Q: The target is a DUF3303 domain-containing protein from Micrococcaceae.

Target sequence: MKYILVLQWSVNSEDDYDELIAMEDLLEENFPGAHGFVDGHDFGTTEMNIFICSDLPLIAFQDAMTSLRSSTRWTDVKSAYRRADEDRYVVVWPKTLKAFSVS

Starting nanobody, with each chain numbered sequentially: QLQLVESGGGLVQPGGSLRLSCEASGFTFSILMMGWYRQAPGKQRELVAFIIFLGLGEYADSVKGRFTISRDNAKNTVYLQMNSLRPEDTAIYYCAADADVDGRFETYWGKGTPVTVSS

A model of the two together, with the target as the first chain:
């Protein structure tokens, strides 16, 4: 698949890890296989991410938000995608976000 | 093919209100998010507010607390309620829609509706 879609949240405490795993499980359970697949996650001191491989990153974003709408964290997501062979991100949401990176 | 038609612009005094509407029609693909940009004379076009299909909105800092974006998915229409208008809100307001077209992020624009805030 040509793209990596990233869903990113701020980490407020180590308890956020359980929420991240619950969101990852929702995505794995509900994500249409034709639109992509969950590639994994990371959990840092300030940010946590879920990675989705896709050829259709904007459709994948729509599916992801639909799958996560029962979570309290879907409203504060930052999202961007990149080509798998590049490191430059295209911001998807929120539209006011000026820069995006994974650290 | 995708057409965005704005309405509701006009002349209003400072402190007044306007409600903008934008209806999308003539499309065969998903519209992921819709919203508004504005451009004042001699300035660059700037984002005002955007809303995704699930109803989550985002605002420029300059309009937070004064403007409210909403959408009606059944009508493919987005609304911008503009309250407490100021002279610096004077601009042409453009509806925009972001769609996924064959895996490509495409932005479509309306013709714009002028808003003038003048004492």

All structures and binding effects here are computed rather than measured.

In the binder, L32 in CDR1 rests against target L58 and Q62, while Y59 in CDR2 grazes target T96. Does L32N/Y59E push affinity up or down?

A: Far down, by prediction, and no reliable pose emerges. Polar asparagine may be a poor partner for target L58, but the two mutations cannot be judged separately. The starting design remains the baseline.

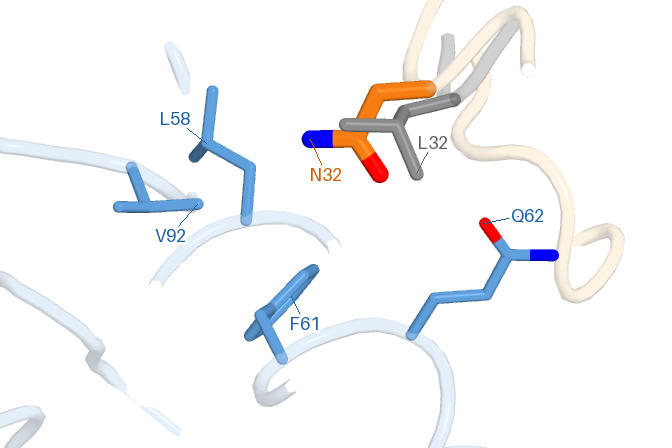
L32N is laid onto the earlier pose near target L58, F61, Q62 and V92, with the old side chain gray, the new one orange and target residues blue. The close-ups each come from a single predicted structure, whose polar contacts are dashed; some don't hold up in repeat predictions, and the text doesn't count them.

Q: M33 in CDR1 lies against target W93 and K95. Would M33G make the binder better?

A: Probably not; predicted binding is far worse, with no dependable placement on the target. Glycine removes the side chain, which likely uncovers W93 and may loosen the loop.

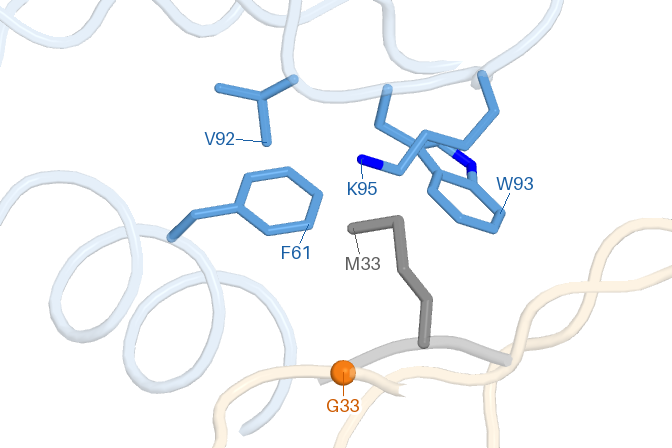
M33G is shown with target F61, V92, W93 and K95.

Q: S30 in CDR1 brushes target Q62, and L56 in CDR2 meets target W74, T75 and W93. Does S30Q/L56W strengthen the binder's hold?

A: No, modelled binding gets weaker. Q30 only skims target I59 and Q62, and W56 keeps just W74. Binder M33 also loses target K95, and binder L54 loses target R69 and W74. The bulky tryptophan may be displacing its neighbours, though Q30 could contribute.

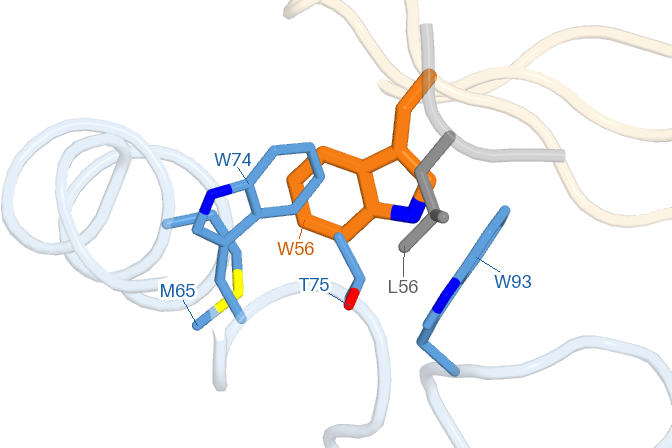
L56W is shown with target M65, W74, T75 and W93.

Q: L54 in CDR2 sits against target M65, R69 and W74. Would you expect L54S to help the binder engage?

A: No, it is expected to hinder engagement severely, and no convincing pose is found. This baseline seems to depend on the leucine's packing, which a small polar serine cannot supply.

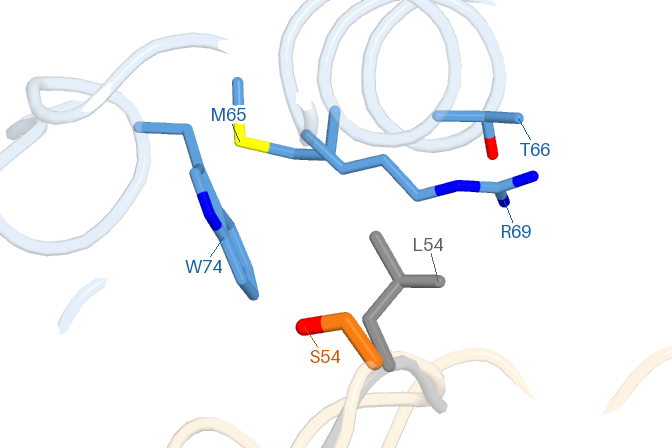
L54S is laid onto the earlier pose near target M65, T66, R69 and W74.

Q: I52 in CDR2 contacts target W93. Does I52V weaken binding?

A: Yes, it is predicted to. Valine still reaches W93, but binder M33 loses target K95, and binder L54 loses target R69 and W74. A side chain one carbon smaller may let the surrounding surface settle differently.

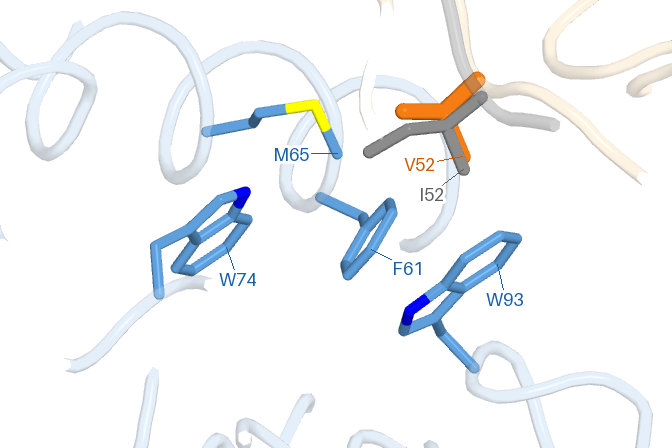
I52V is shown with target F61, M65, W74 and W93.

Q: E58 in CDR2 lies along target W93, P94 and T96, hydrogen-bonding to T96, while E106 in CDR3 makes no lasting contact. Is E58D/E106L a help, a hindrance or neither?

A: A large help in the predictions, and it becomes the baseline. D58 keeps those contacts and adds hydrogen bonds to the backbone of target K95 and T96, while binder framework residue L47 gains T96. The shorter aspartate plausibly holds its carboxylate at a better distance from that loop, although a contribution from E106L cannot be excluded.

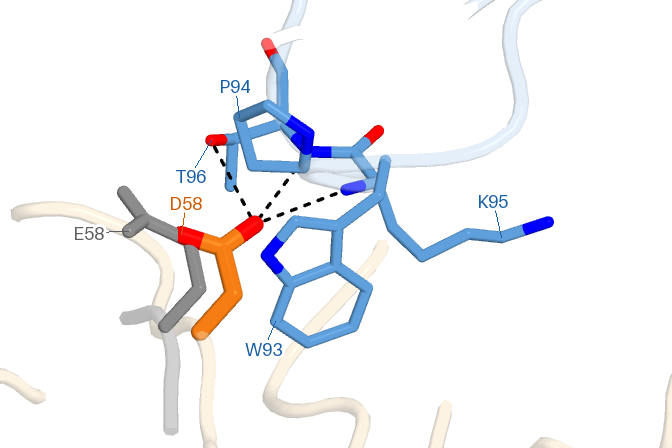
E58D is shown with target W93, P94, K95 and T96.

Q: In CDR2, L54 meets target M65, R69 and W74, and G57 grazes target W93. F105 in CDR3 covers target L58 and V90. Which way does L54S/G57A/F105W move affinity?

A: Up, as computed, so all three join the baseline. W105 spreads over target L58, Y81, V90, V91 and V92, and binder I52 gains target M65. S54 only brushes target M65, T66, R69 and W74, and A57 still grazes W93. The larger ring may add enough packing to tolerate a serine that was harmful alone, but no mutation is isolated here.

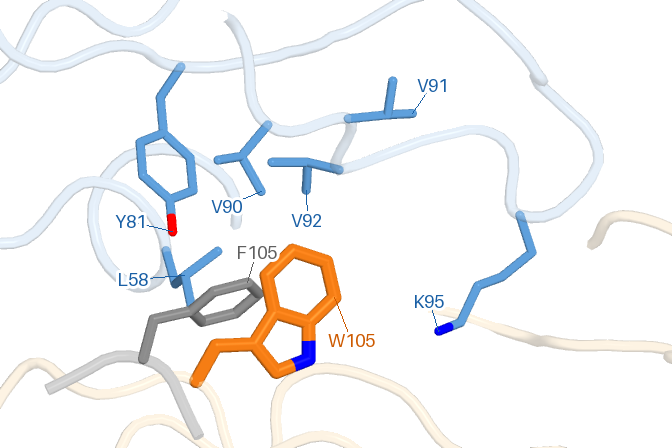
F105W is shown with target L58, Y81, V90, V91, V92 and K95.

Q: I31 in CDR1 lightly touches target Q62, and G103 in CDR3 has no consistent partner. Would I31D/G103P improve the binder?

A: Probably not; modelled binding looks far worse. The binder adopts another pose, with D31 forming a salt bridge to target K95 and P103 skimming target T75. Either the new charge or proline's rigid backbone could upset the earlier fit.

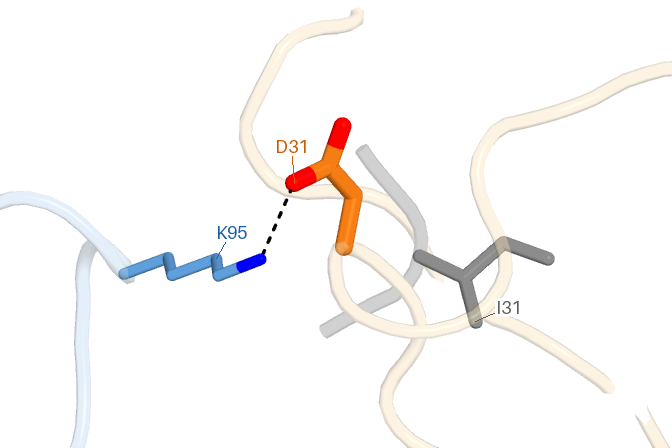
I31D is shown with target K95, the old binder laid onto the new pose.

Q: Binder L32 rests against target L58 and Q62. Does L32E tighten the hold?

A: No, predicted binding gets much weaker. The pose changes, putting E32 against target W93 and in a salt bridge with K95. Burying a charge beside target L58 is probably costly, and the new ion pair does not appear to compensate.

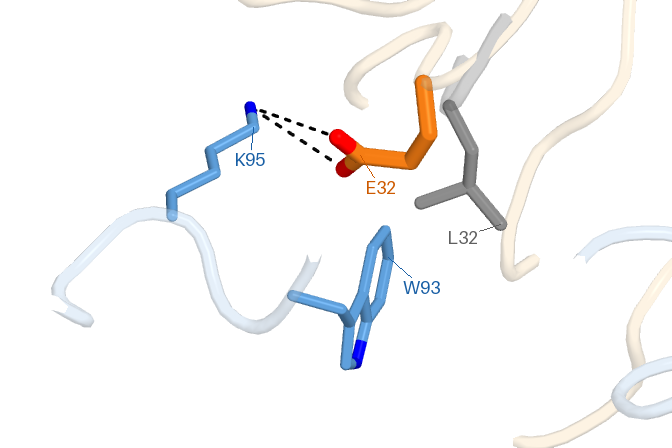
L32E is shown with target W93 and K95, the old binder laid onto the new pose.

Q: Binder S54 brushes target M65, T66, R69 and W74, while binder G103 makes no stable contact. Should S54L/G103P help engagement?

A: No, the prediction is that it hinders greatly. L54 settles against target M65 and W74, and P103 grazes target Y3. Binder L32 gains target F61, and binder D100 hydrogen-bonds to the backbone of target L58, but binder F50 and I52 lose target W93 and M65, respectively. Since leucine serves well at 54 in the starting design, proline is the likelier culprit, though that is unproven.

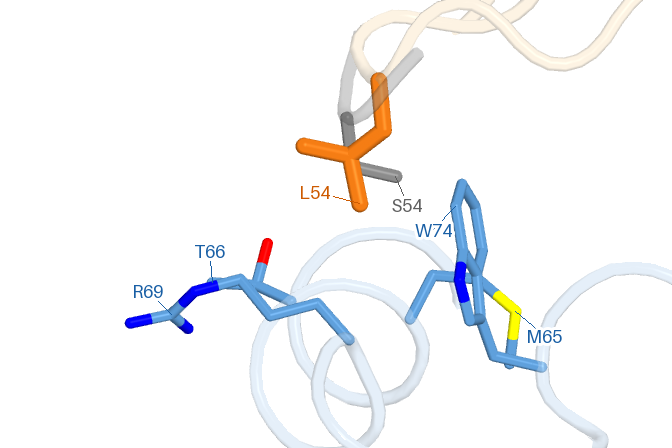
S54L is shown with target M65, T66, R69 and W74.

Q: Binder Y59 only just reaches target T96. Does Y59F weaken binding?

A: No, computed binding looks about the same, and the baseline keeps tyrosine. F59 grazes T96 too, suggesting that the hydroxyl adds little.

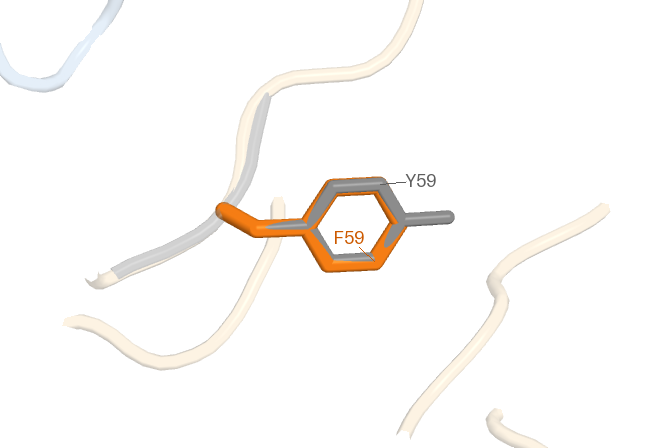
Y59F is shown with no target residue close enough to draw.

Q: Binder I31 grazes target Q62, binder G103 has no regular contact, and binder W105 covers target L58, Y81 and V90 through V92. What is your verdict on I31D/G103P/W105F?

A: A major hindrance to predicted binding. In a changed pose, D31 pairs with target K95 and P103 brushes target T75. F105 moves onto target R69, W74 and T75, with a backbone hydrogen bond to R69. I31D/G103P is already very damaging, so the smaller ring's share is unclear.

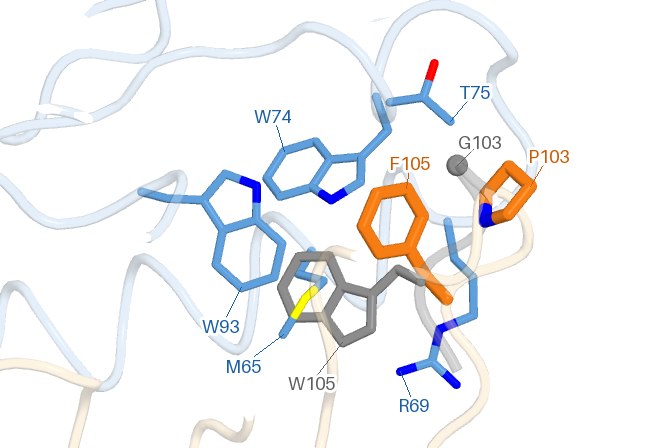
W105F and G103P are shown with target M65, R69, W74, T75 and W93, the old binder laid onto the new pose.

Q: In CDR2, F50 contacts target W93 and K95, S54 skims the patch around target M65 and R69, and L56 meets target W74, T75 and W93. Does F50N/S54G/L56F raise or lower affinity?

A: It lowers modelled affinity sharply. N50 keeps both partners, G54 has no lasting contact, and F56 shifts to target M65, R69 and W74. Binder I31 gains target I59 and a backbone hydrogen bond to Q62, and binder M33 gains target L58. However, binder L32 loses target L58 and Q62, and binder L47 loses target T96. Together the mutations seem to rearrange packing well beyond CDR2.

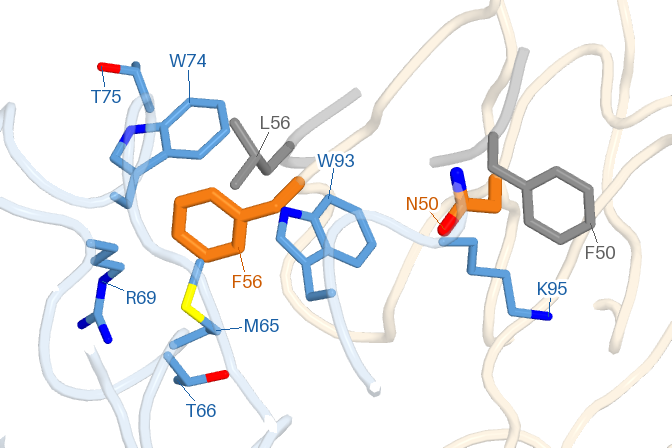
L56F and F50N are shown with target M65, T66, R69, W74, T75, W93 and K95.

Q: Given that binder I31 hardly touches target Q62, would I31D alone make the binder better?

A: Probably not; predicted binding is far worse. D31 again forms a salt bridge with target K95 in a different pose, so this mutation suffices without the proline. An acid here may be drawn toward the lysine at the expense of the wider interface.

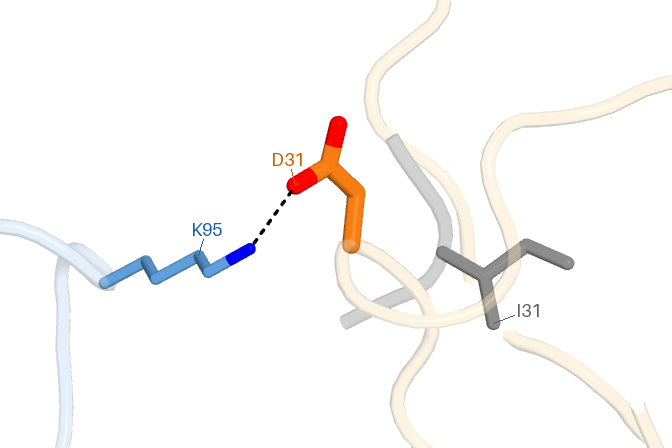
I31D is shown beside target K95, with the old binder overlaid on the new pose.

Q: Binder L32 contacts target L58 and Q62. Does L32I strengthen the hold?

A: Yes, it strengthens computed binding and enters the baseline. I32 keeps both contacts and adds target I59 and F61. Isoleucine is similarly hydrophobic but branches nearer the backbone, which apparently fits this helix better.

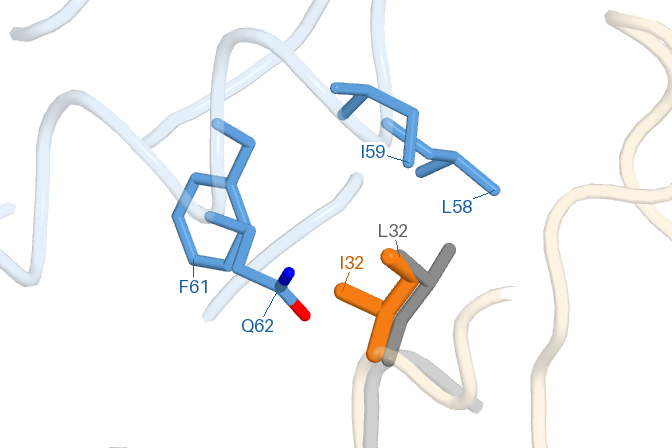
L32I is shown with target L58, I59, F61 and Q62.

Q: Binder F50 lies against target W93 and K95, and F53, also in CDR2, against target Q62. Would you expect F50Y/F53T to aid engagement?

A: No, it is expected to hinder it. Y50 keeps the same partners, while T53 moves to target M65. Binder I52 gains target W74, and binder S54 gains target M65 but loses its backbone hydrogen bond to R69. Losing that bond or the ring at 53 may matter, as may accommodating tyrosine's hydroxyl.

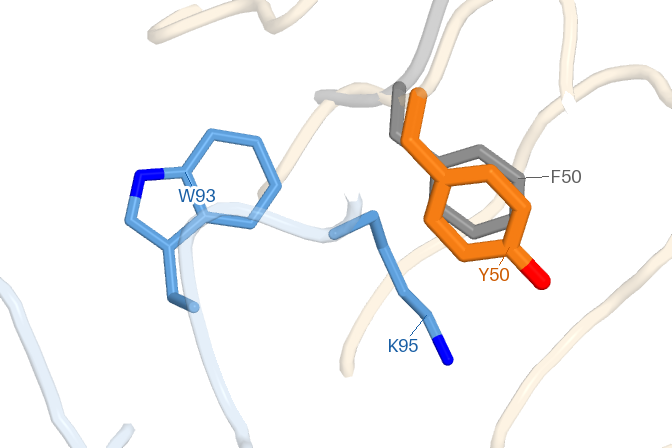
F50Y is shown with target W93 and K95.

Q: Binder F53 touches target Q62, binder D58 meets target W93 and P94 and hydrogen-bonds to K95 and T96, and D100 in CDR3 contacts target L58 and I59. Does F53Q/D58L/D100A weaken binding?

A: Yes, greatly, according to the prediction, which yields no trustworthy pose. Leucine's side chain cannot make aspartate's hydrogen bonds, a plausible cause, though the other mutations may also cost packing.

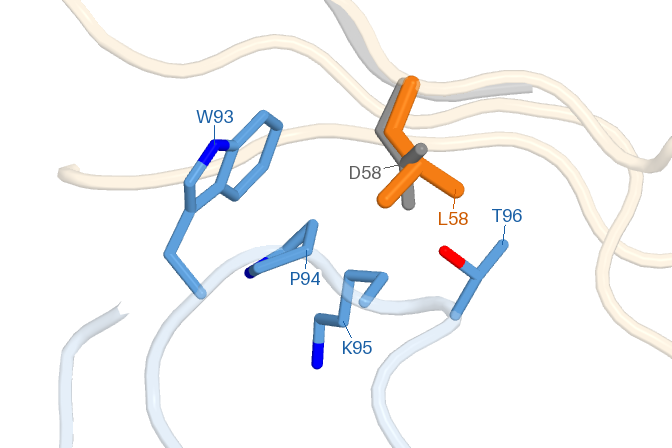
D58L is laid onto the earlier pose near target W93, P94, K95 and T96.

Q: Binder I32 meets target L58, I59, F61 and Q62, binder F53 meets Q62 too, and binder W105 spans target L58, Y81 and V90 through V92. Is I32L/F53V/W105L a help, a hindrance or neither?

A: A large hindrance, as modelled. L32 and L105 keep only target L58, V53 merely grazes Q62, and binder D100 loses target I59. All three positions stay hydrophobic, so shape and size seem to matter as well.

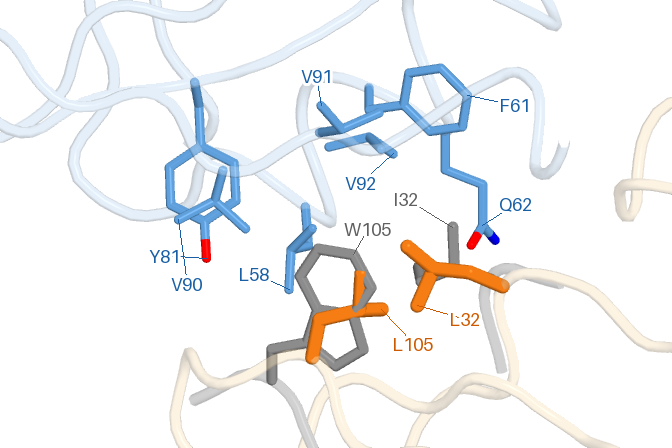
W105L and I32L are shown with target L58, F61, Q62, Y81, V90, V91 and V92.

Q: Which design ranks highest overall?

A: The one carrying L32I/L54S/G57A/E58D/F105W/E106L, which is predicted to bind far better than the start, with a confidently modelled interface.

Its sequence: QLQLVESGGGLVQPGGSLRLSCEASGFTFSIIMMGWYRQAPGKQRELVAFIIFSGLADYADSVKGRFTISRDNAKNTVYLQMNSLRPEDTAIYYCAADADVDGRWLTYWGKGTPVTVSS

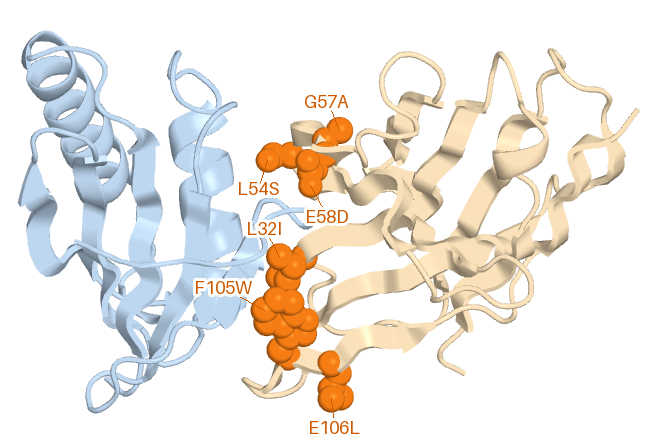
The final complex has the target in pale blue and the binder in pale orange, with side chains that differ from the start as orange spheres.

Q: What does this target want from a binder?

A: The predictions favor well-fitted hydrophobic packing: isoleucine at binder position 32 against the target helix from L58 to Q62, flanked by binder F53 and D100, and a large aromatic at 105 over target Y81 and V90 through V92. Around target W93, they favor binder M33, F50, I52 and L56.

At the target's K95 and T96 loop, the preferred design has a short hydrogen-bonding acid at 58, packing from binder L47, and a salt bridge from binder D98 to K95. Position 54 depends on context, with serine tolerated only alongside other mutations.

The predictions argue against acids at 31 or 32 and against trimming 33 or 52. On the less certain evidence of combined mutations, they also discourage aromatics at 56, proline at 103, leucine at 58 and replacing the rings at 50, 53 or 105.